Design review of a nanobody against Streptomyces RNA pyrophosphohydrolase

Target, RNA pyrophosphohydrolase from Streptomyces: MTDLLPTAEWLASLPQVVAVGAMLVTDEDGLMLLVKANYGSATWQFPGGMLDLGEYPTVCAERELAEETGLTCQAAGLLAVMWHIPKESTGGRAVVQFLFDGGRVPASTSVRLQTSELSEARWVRMAEAMTLLDAKRGAWLEAALAAQRGESVRLVAR

Starting nanobody, numbered sequentially along the chain: QVQLVESGGGLVQAGGSLRLSCAASESLSSFYAMGWFRQAPGPEREFVATINTKYGSTYYRNSVKGRFTISRDNAKNTVYLQMNNMKPEDTAVYYCAAIRPKGDYENFEFNYWGQGTQVTVSS

Computed backbone of the complex, before any changes:
């Protein structure tokens, strides 16, 4: 086994991608859950985060949702993928982000916010979501909603 | 707020050793990576060493490989830089730095910095 494996230097020379798992959770009134980081660019986003070593994207999305909001939802299916091209600020790595369907929760569902990392969680309608999300995440949400209606799962590239 | 506090700097003879410490105000697991940079008079701040704080993998500037070792103690929220066989060109202010990846996947630059600690290597 080990005699057939390429060297660590050759493996490190391959193009690198960072992966993110995220979850679209809706309530019974059709509101969607967004969260806002309390540091960095402080952007609004879906609950989610980077994969741990050896972790499937669905497991990542479920774990991050639970850590950030206290909600335990299963990732039911892939809704959309967002691709962010490599650039200097990512060390030349692309970022691939998977958005999974977290299903519906009751309208009065409480969120236990991870305040060490998040400043806010909000249940929002589509119109408000589009004002809070930047253009690429808005396009990602539009693709996800189309997939929920039965359209093909789309790749949103930026 | 995140605070990184360096210690262990000072004067050392060429060929000697020093160990720098960087105490973080939070668990090391809340960061993607921590590392050391240095700045001598004139030159820009240069990379020295990093450690992935979750998985322990390390990377070094070529000029310090074999002489410097980065390590961590998760229980103390501390990252160390062991510097052996020191040379006058290692003289600099050494800065501890960290990356917290949550929420900003478009920028992986070090975004938390300590105050720096002076290291001087006499010939």
């Amino acid at each position: 086994m080990t005699d057939l494996l390429p060297t660590a230097e050759w493996l490190a020379s391959l193009p690198q991608v960072v992966a993110v798992g995220a979850m679209l959770v809706t309530d019974e009134d059709g509101l969607m859950l967004l969260v806002k980081a309390n540091y960095g660019s402080a952007t609004w986003q879906f609950p989610g985060g980077m994969l741990d070593l050896g972790e499937y994207p669905t497991v990542c999305a479920e774990r991050e949702l639970a850590e950030e909001t206290g909600l335990t939802c299963q990732a039911a299916g892939l809704l959309a993928v967002m691709w962010h091209i490599p650039k200097e600020s990512t060390g030349g790595r692309a970022v691939v982000q998977f958005l999974f369907d977290g299903g519906r929760v009751p309208a009065s569902t409480s969120v236990r916010l991870q305040t060490s990392e998040l400043s806010e969680a909000r249940w929002v309608r589509m119109a408000e979501a589009m004002t809070l999300l930047d253009a690429k995440r808005g396009a990602w949400l539009e693709a996800a909603l189309a997939a929920q209606r039965g359209e093909s799962v789309r790749l949103v590239a930026r | 707020q995140v605070q990184l506090v360096e210690s262990g700097g000072g004067l050392v003879q060429a060929g000697g050793s020093l160990r720098l410490s960087c105490a973080a105000s939070e668990s090391l697991s809340s960061f993607y990576a921590m590392g050391w940079f240095r700045q001598a008079p004139g030159p820009e701040r240069e990379f020295v060493a990093t450690i992935n704080t979750k998985y322990g993998s390390t990377y070094y500037r070529n000029s310090v490989k074999g002489r410097f070792t980065i390590s961590r103690d998760n229980a103390k929220n501390t990252v160390y830089l062991q510097m052996n066989n020191m040379k006058p060109e290692d003289t600099a202010v050494y800065y501890c730095a960290a990356i917290r990846p949550k929420g900003d996947y478009e920028n992986f630059e070090f975004n938390y910095w300590g105050q720096g600690t002076q290291v001087t290597v006499s010939s």

All structures and outcomes here were computed rather than measured, and real binding may differ.

1. The thing to know about mutating binder arginine 100 to serine is that it greatly weakened the predicted interaction. In the parent sequence, this CDR3 arginine lay against target Tyr39. Serine was probably too short to cover that ring, although the candidate could not be placed reliably on the target.

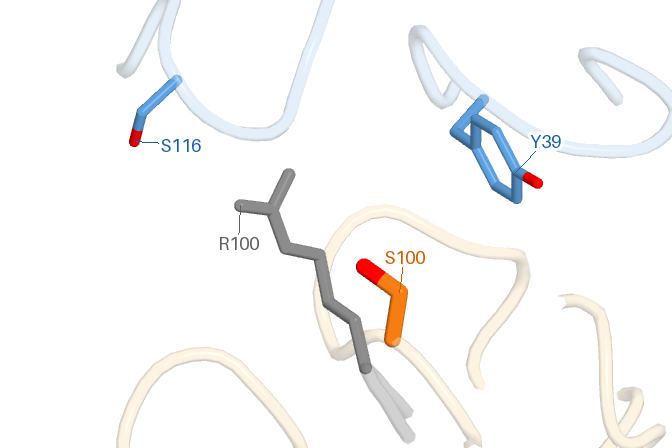
Arginine 100 to serine, with the old side chain gray, the new one orange, and target Tyr39 and Ser116 blue. Only one of the repeated predictions is pictured each time, with dashes for its possible hydrogen bonds; a bond that most other predictions lack is treated as absent in the text.

2. In this binder, lysine 54 to glutamine sharply reduced predicted binding. The CDR2 lysine had formed a salt bridge with target Asp52, which a neutral amide cannot reproduce. No dependable complex emerged, so the lost charge was only a likely cause.

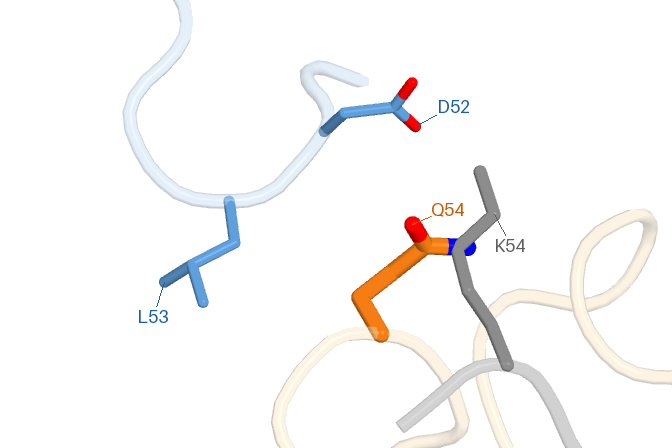
Lysine 54 to glutamine, beside target Asp52 and Leu53.

3. Here is what tyrosine 105 to tryptophan and asparagine 107 to aspartate did together: they lowered predicted affinity greatly. In CDR3, Tyr105 had touched target Val20, Gly49 and Met50 and hydrogen-bonded to the Gly48 backbone, while binder Asn107 rested on target Ser89. The new arrangement was uncertain, and neither the larger ring nor the added charge could be blamed alone.

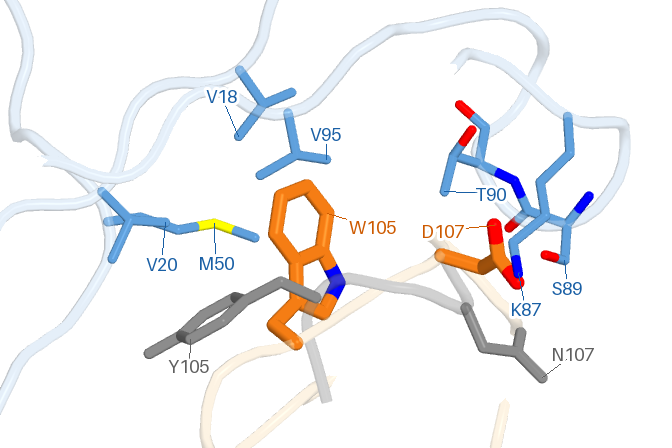
Tyrosine 105 to tryptophan and asparagine 107 to aspartate, overlaid on the parent pose near target Val20, Met50 and Ser89.

4. The tyrosine 55 to tryptophan candidate was dropped, with far worse predicted binding. The CDR2 tyrosine had leaned on target Leu53 and hydrogen-bonded to its backbone. A bulkier ring without the hydroxyl may have been unable to do both, but there was no trustworthy pose to check.

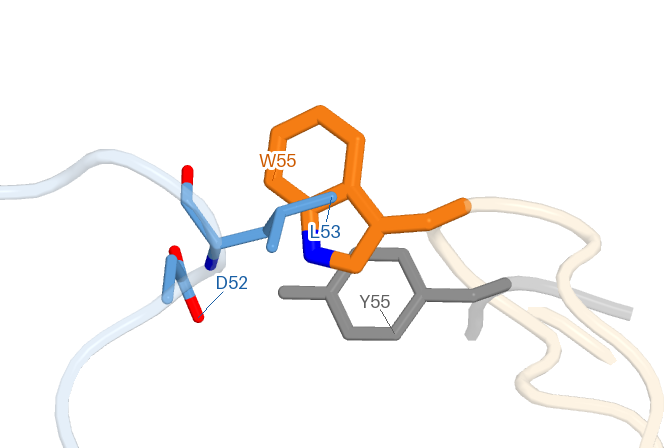
Tyrosine 55 to tryptophan, beside target Asp52 and Leu53.

5. Mutating glycine 103 to alanine and asparagine 107 to aspartate left the predicted interaction about the same, and the parent sequence stayed. Binder Ala103 only grazed target Ala37, Thr43 and Gln45, as glycine had, and also brushed Tyr39 and Arg137. Binder Asp107 kept the contact with target Ser89, while binder Tyr105 lost target Gly49. Aspartate was thus tolerated here, suggesting that it had not caused the loss in candidate 3 by itself.

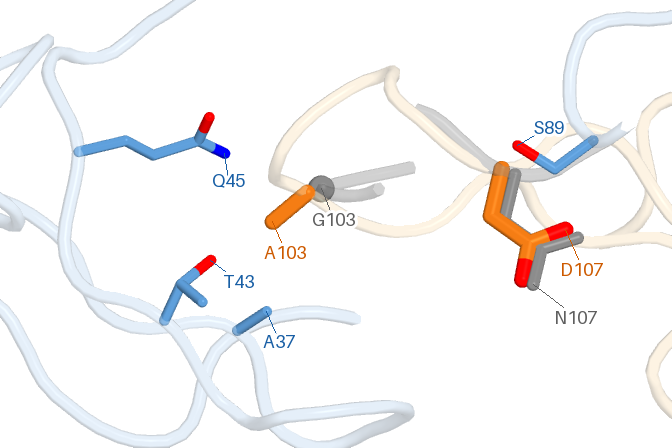
Glycine 103 to alanine and asparagine 107 to aspartate, with target Ala37, Thr43, Gln45 and Ser89.

6. In this binder, lysine 54 to tyrosine cut expected binding severely and left no credible pose. Like glutamine, tyrosine offered no positive charge to target Asp52. Similar losses from such different side chains pointed to the salt bridge as the feature that mattered.

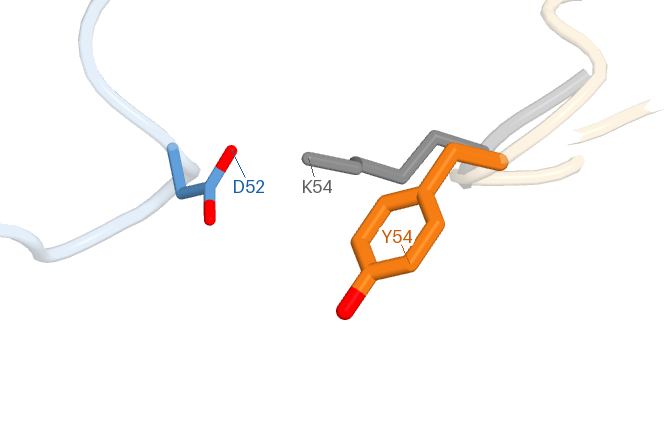
Lysine 54 to tyrosine, overlaid on the parent pose beside target Asp52.

7. Together, tyrosine 105 to leucine and phenylalanine 108 to tryptophan lowered predicted affinity. Binder Phe108 had nestled among target Val18, Met50, Thr90 and Val95, its backbone hydrogen-bonded to that of Ser89. Tryptophan may have crowded this patch, and leucine lacked the ring and hydroxyl of binder Tyr105. The effects were not separated, and the new contacts remained unresolved.

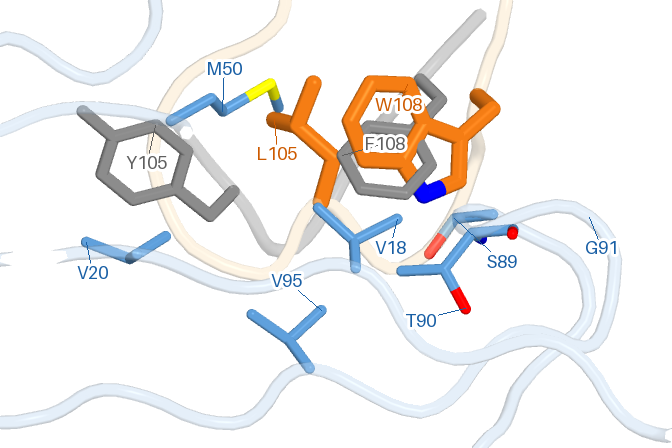
Tyrosine 105 to leucine and phenylalanine 108 to tryptophan, overlaid on the parent pose near target Val18, Val20, Met50 and Val95.

8. The phenylalanine 108 to methionine candidate was dropped, as it was predicted to bind worse. Its placement was unclear, but a flexible chain plausibly covered the largely nonpolar patch around target Val18 and Val95 less well than a flat, rigid ring.

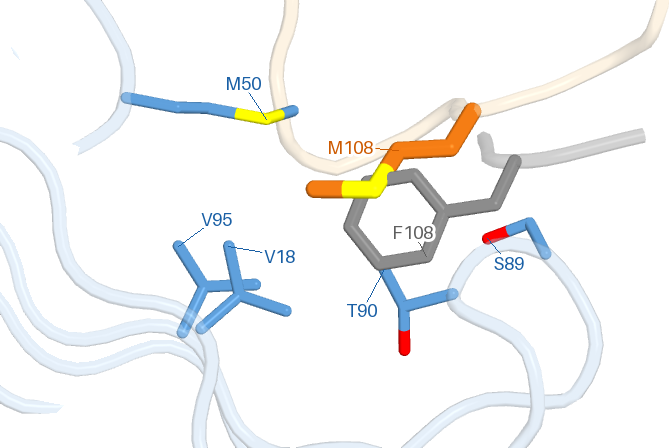
Phenylalanine 108 to methionine, with target Val18, Met50, Ser89, Thr90 and Val95.

9. The thing to know about asparagine 107 to histidine with phenylalanine 108 to asparagine is that the modelled interaction hardly changed in strength, so neither was kept. In a shifted pose, binder Asn108 retained only target Val95, while binder His107 left target Ser89 to hydrogen-bond with Asp134 and Arg137. Binder Tyr32 reached target Met50, and framework residues Glu46 and Phe47 met target Glu88. These gains may have offset the missing ring.

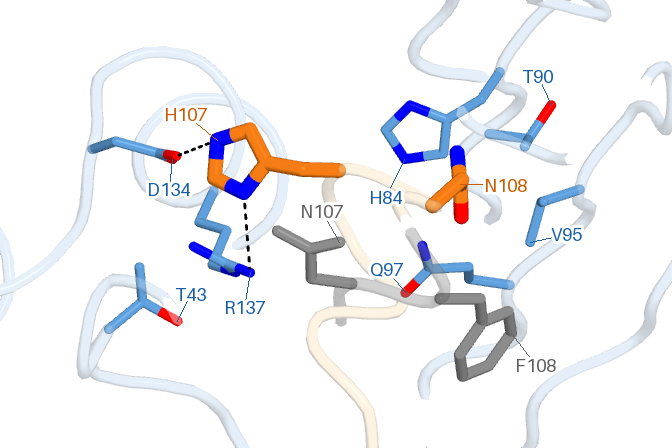
Asparagine 107 to histidine and phenylalanine 108 to asparagine, with the old binder overlaid on the new pose near target Val95, Asp134 and Arg137.

10. In this binder, alanine 33 to glutamate with tyrosine 105 to tryptophan boosted predicted binding, and the candidate became the parent sequence. Where alanine had made no lasting contact, Glu33 in CDR1 formed a salt bridge with target Arg93. Binder Trp105 kept the tyrosine's partners, extended to target Ala22, Gln97 and Trp140, and hydrogen-bonded to Gln45. The pose moved, bringing binder Tyr32 onto target Met50 but breaking backbone hydrogen bonds to target Ser89. Since the same tryptophan had fared badly in candidate 3, its value seemed to depend on the accompanying mutation or the pose.

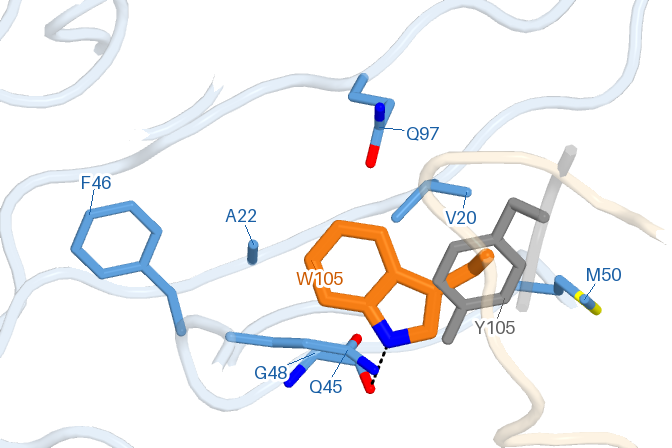
Tyrosine 105 to tryptophan, among target Val20, Ala22, Gln45, Phe46, Gly48, Met50 and Gln97.

11. Here is what tyrosine 59 to aspartate and phenylalanine 108 to leucine did: they lowered computed affinity steeply. Tyr59 in CDR2 had lain against target Gln16 and Arg93, and binder Phe108 against Arg93 and the target's nonpolar patch. Replacing both rings with smaller side chains probably removed useful packing, though no reliable structure showed which loss mattered more.

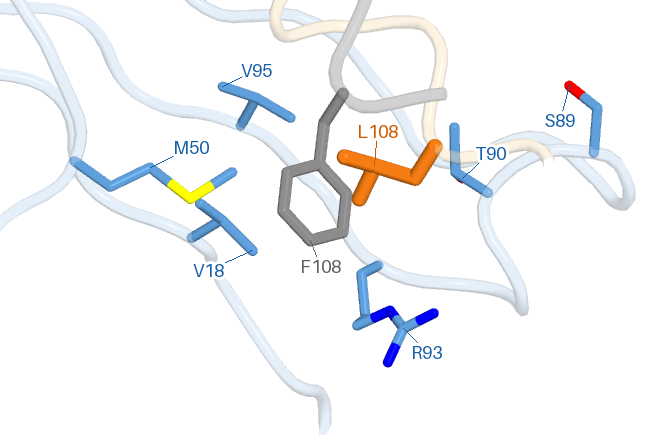
Phenylalanine 108 to leucine, with target Val18, Met50, Thr90, Arg93 and Val95.

12. The glutamate 106 to phenylalanine candidate was a keeper, predicted to bind far better, and became the parent sequence. The CDR3 glutamate had touched target His84 and formed a salt bridge with Arg137, but sat near the like charge of Asp134. Phenylalanine packed against target Met82, His84, Gln97, Lys136, Arg137 and Trp140, with backbone hydrogen bonds to His84 and Gln97. Filling this pocket and relieving the repulsion apparently outweighed both the lost salt bridge and binder Trp105's lost hydrogen bond to target Gln45. Lysine and arginine have long nonpolar stems, so a site lined with them can suit a ring.

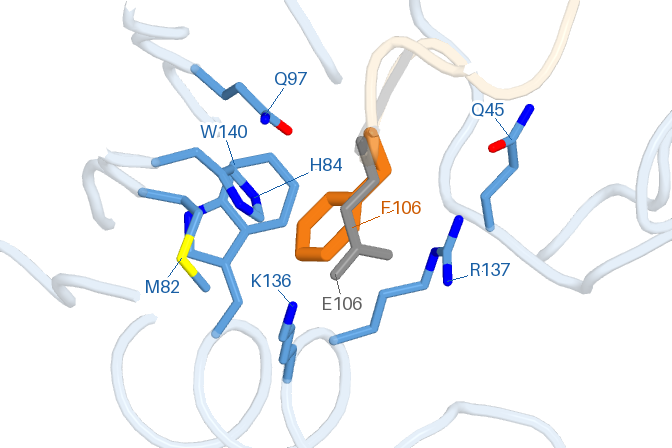
Glutamate 106 to phenylalanine, among target Met82, His84, Gln97, Lys136, Arg137 and Trp140.

13. Mutating tyrosine 32 to proline and glycine 103 to asparagine greatly weakened the predicted interaction. Binder Pro32 gave up the tyrosine's contact with target Met50 and may have distorted CDR1. Binder Asn103 gained a backbone hydrogen bond to target Gln45, and binder Glu109 a salt bridge with target Lys87, but these evidently did not compensate. Neither mutation was tested alone.

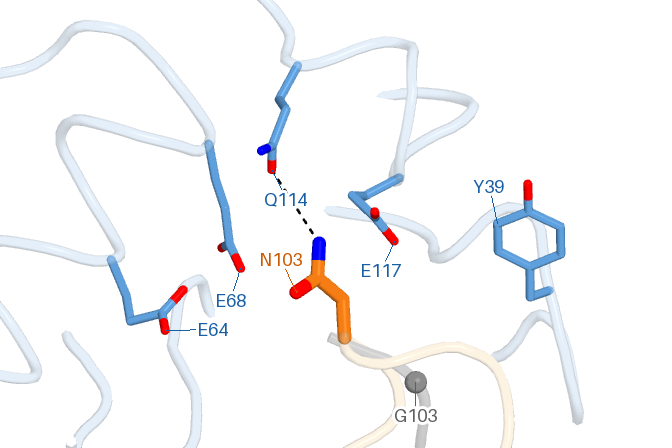
Glycine 103 to asparagine, with target Tyr39, Glu64, Glu68, Gln114 and Glu117.

14. In this binder, arginine 100 to asparagine with glycine 103 to alanine improved predicted binding, and both entered the parent sequence. Binder Asn100 still lay against target Tyr39 and added a hydrogen bond to it, while binder Ala103 settled on the ring that glycine had only skimmed. Position 100 therefore seemed to need contact with that tyrosine more than a charge, which fit the loss with the shorter serine. Alanine had also appeared in the neutral candidate 5, and the credit here belonged to the pair.

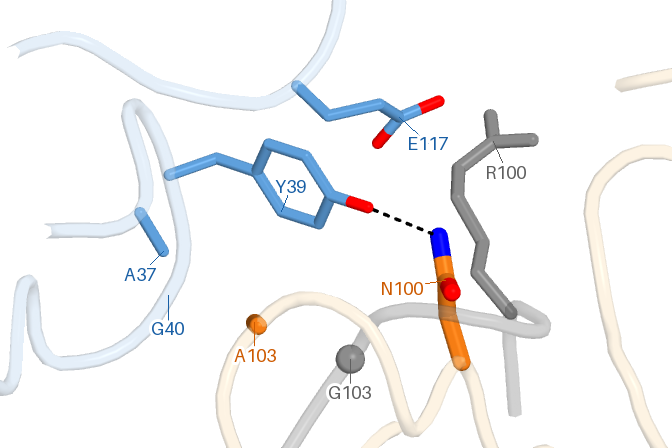
Arginine 100 to asparagine and glycine 103 to alanine, with target Ala37, Tyr39, Gly40 and Glu117.

15. Here is what tyrosine 59 to lysine did: it lowered predicted affinity by a wide margin. The tyrosine had covered target Gln16, Gly92 and Arg93, whereas lysine touched Gly91 and Arg93, and framework packing on target Glu88 and Gly92 was lost. A flat, neutral ring probably suited this surface better than a positive charge beside an arginine.

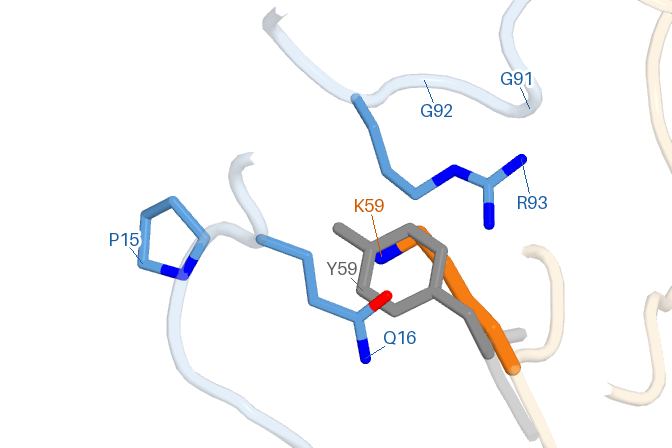
Tyrosine 59 to lysine, with target Pro15, Gln16, Gly91, Gly92 and Arg93.

16. The candidate with threonine 58 to isoleucine and proline 101 to histidine was dropped, with much poorer expected binding. Binder Ile58 lost the backbone hydrogen bond to target Gln16, and binder His101 scarcely reached target Met50, where proline had packed. Binder Trp105 also lost target Phe46. A new hydrogen bond from binder Tyr55 to target Asp52 apparently fell short of repaying these losses, and the decline could not be assigned to either mutation.

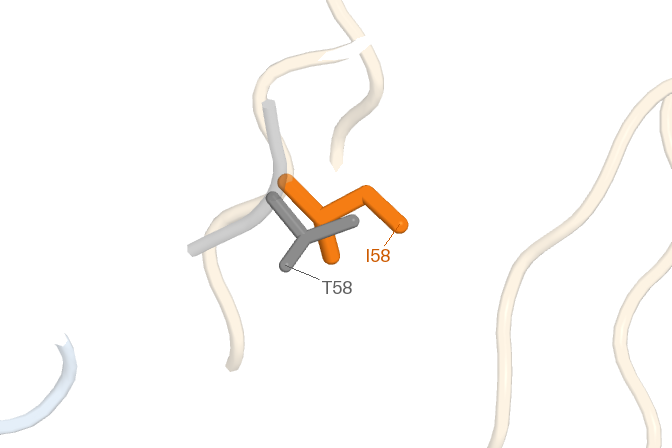
Threonine 58 to isoleucine, with no target residue near enough to be drawn.

The best design was candidate 14, predicted to bind far better than the starting nanobody, with a confidently modelled interface. It carried alanine 33 to glutamate, arginine 100 to asparagine, glycine 103 to alanine, tyrosine 105 to tryptophan and glutamate 106 to phenylalanine.

Final sequence: QVQLVESGGGLVQAGGSLRLSCAASESLSSFYEMGWFRQAPGPEREFVATINTKYGSTYYRNSVKGRFTISRDNAKNTVYLQMNNMKPEDTAVYYCAAINPKADWFNFEFNYWGQGTQVTVSS

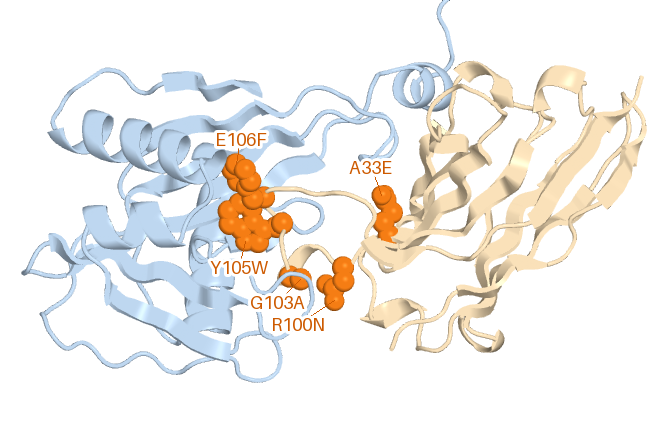
The whole final complex, with the target pale blue, the binder pale orange and the side chains that differ from the start as orange spheres.

The predictions favored an aromatic core in CDR3. Binder Trp105 lay among target Val20, Gly48 and Trp140, binder Phe106 against target Met82, His84 and Arg137, and binder Phe108 over target Val18, Met50 and Val95. Phenylalanine at 106 was the only gain traced to a single mutation. Around that core, they favored complementary charges, with binder Lys54 facing target Asp52 and binder Glu33, introduced alongside Trp105, facing target Arg93. Target Tyr39 was best served by an amide at binder position 100 together with a small side chain at 103. Binder rings supplied further packing: Tyr32 and Pro101 on target Met50, Tyr55 on target Leu53, and Tyr59 on target Gln16 and Arg93.

The predictions disfavored neutral replacements at binder position 54, tryptophan at 55, charge at 59 and serine at 100. Proline at 32, isoleucine at 58, histidine at 101, asparagine at 103 and leucine at 105 were suspect, though each was tried only in a pair. Replacing binder Phe108 never improved predicted binding, and broke even only alongside His107 in a shifted pose.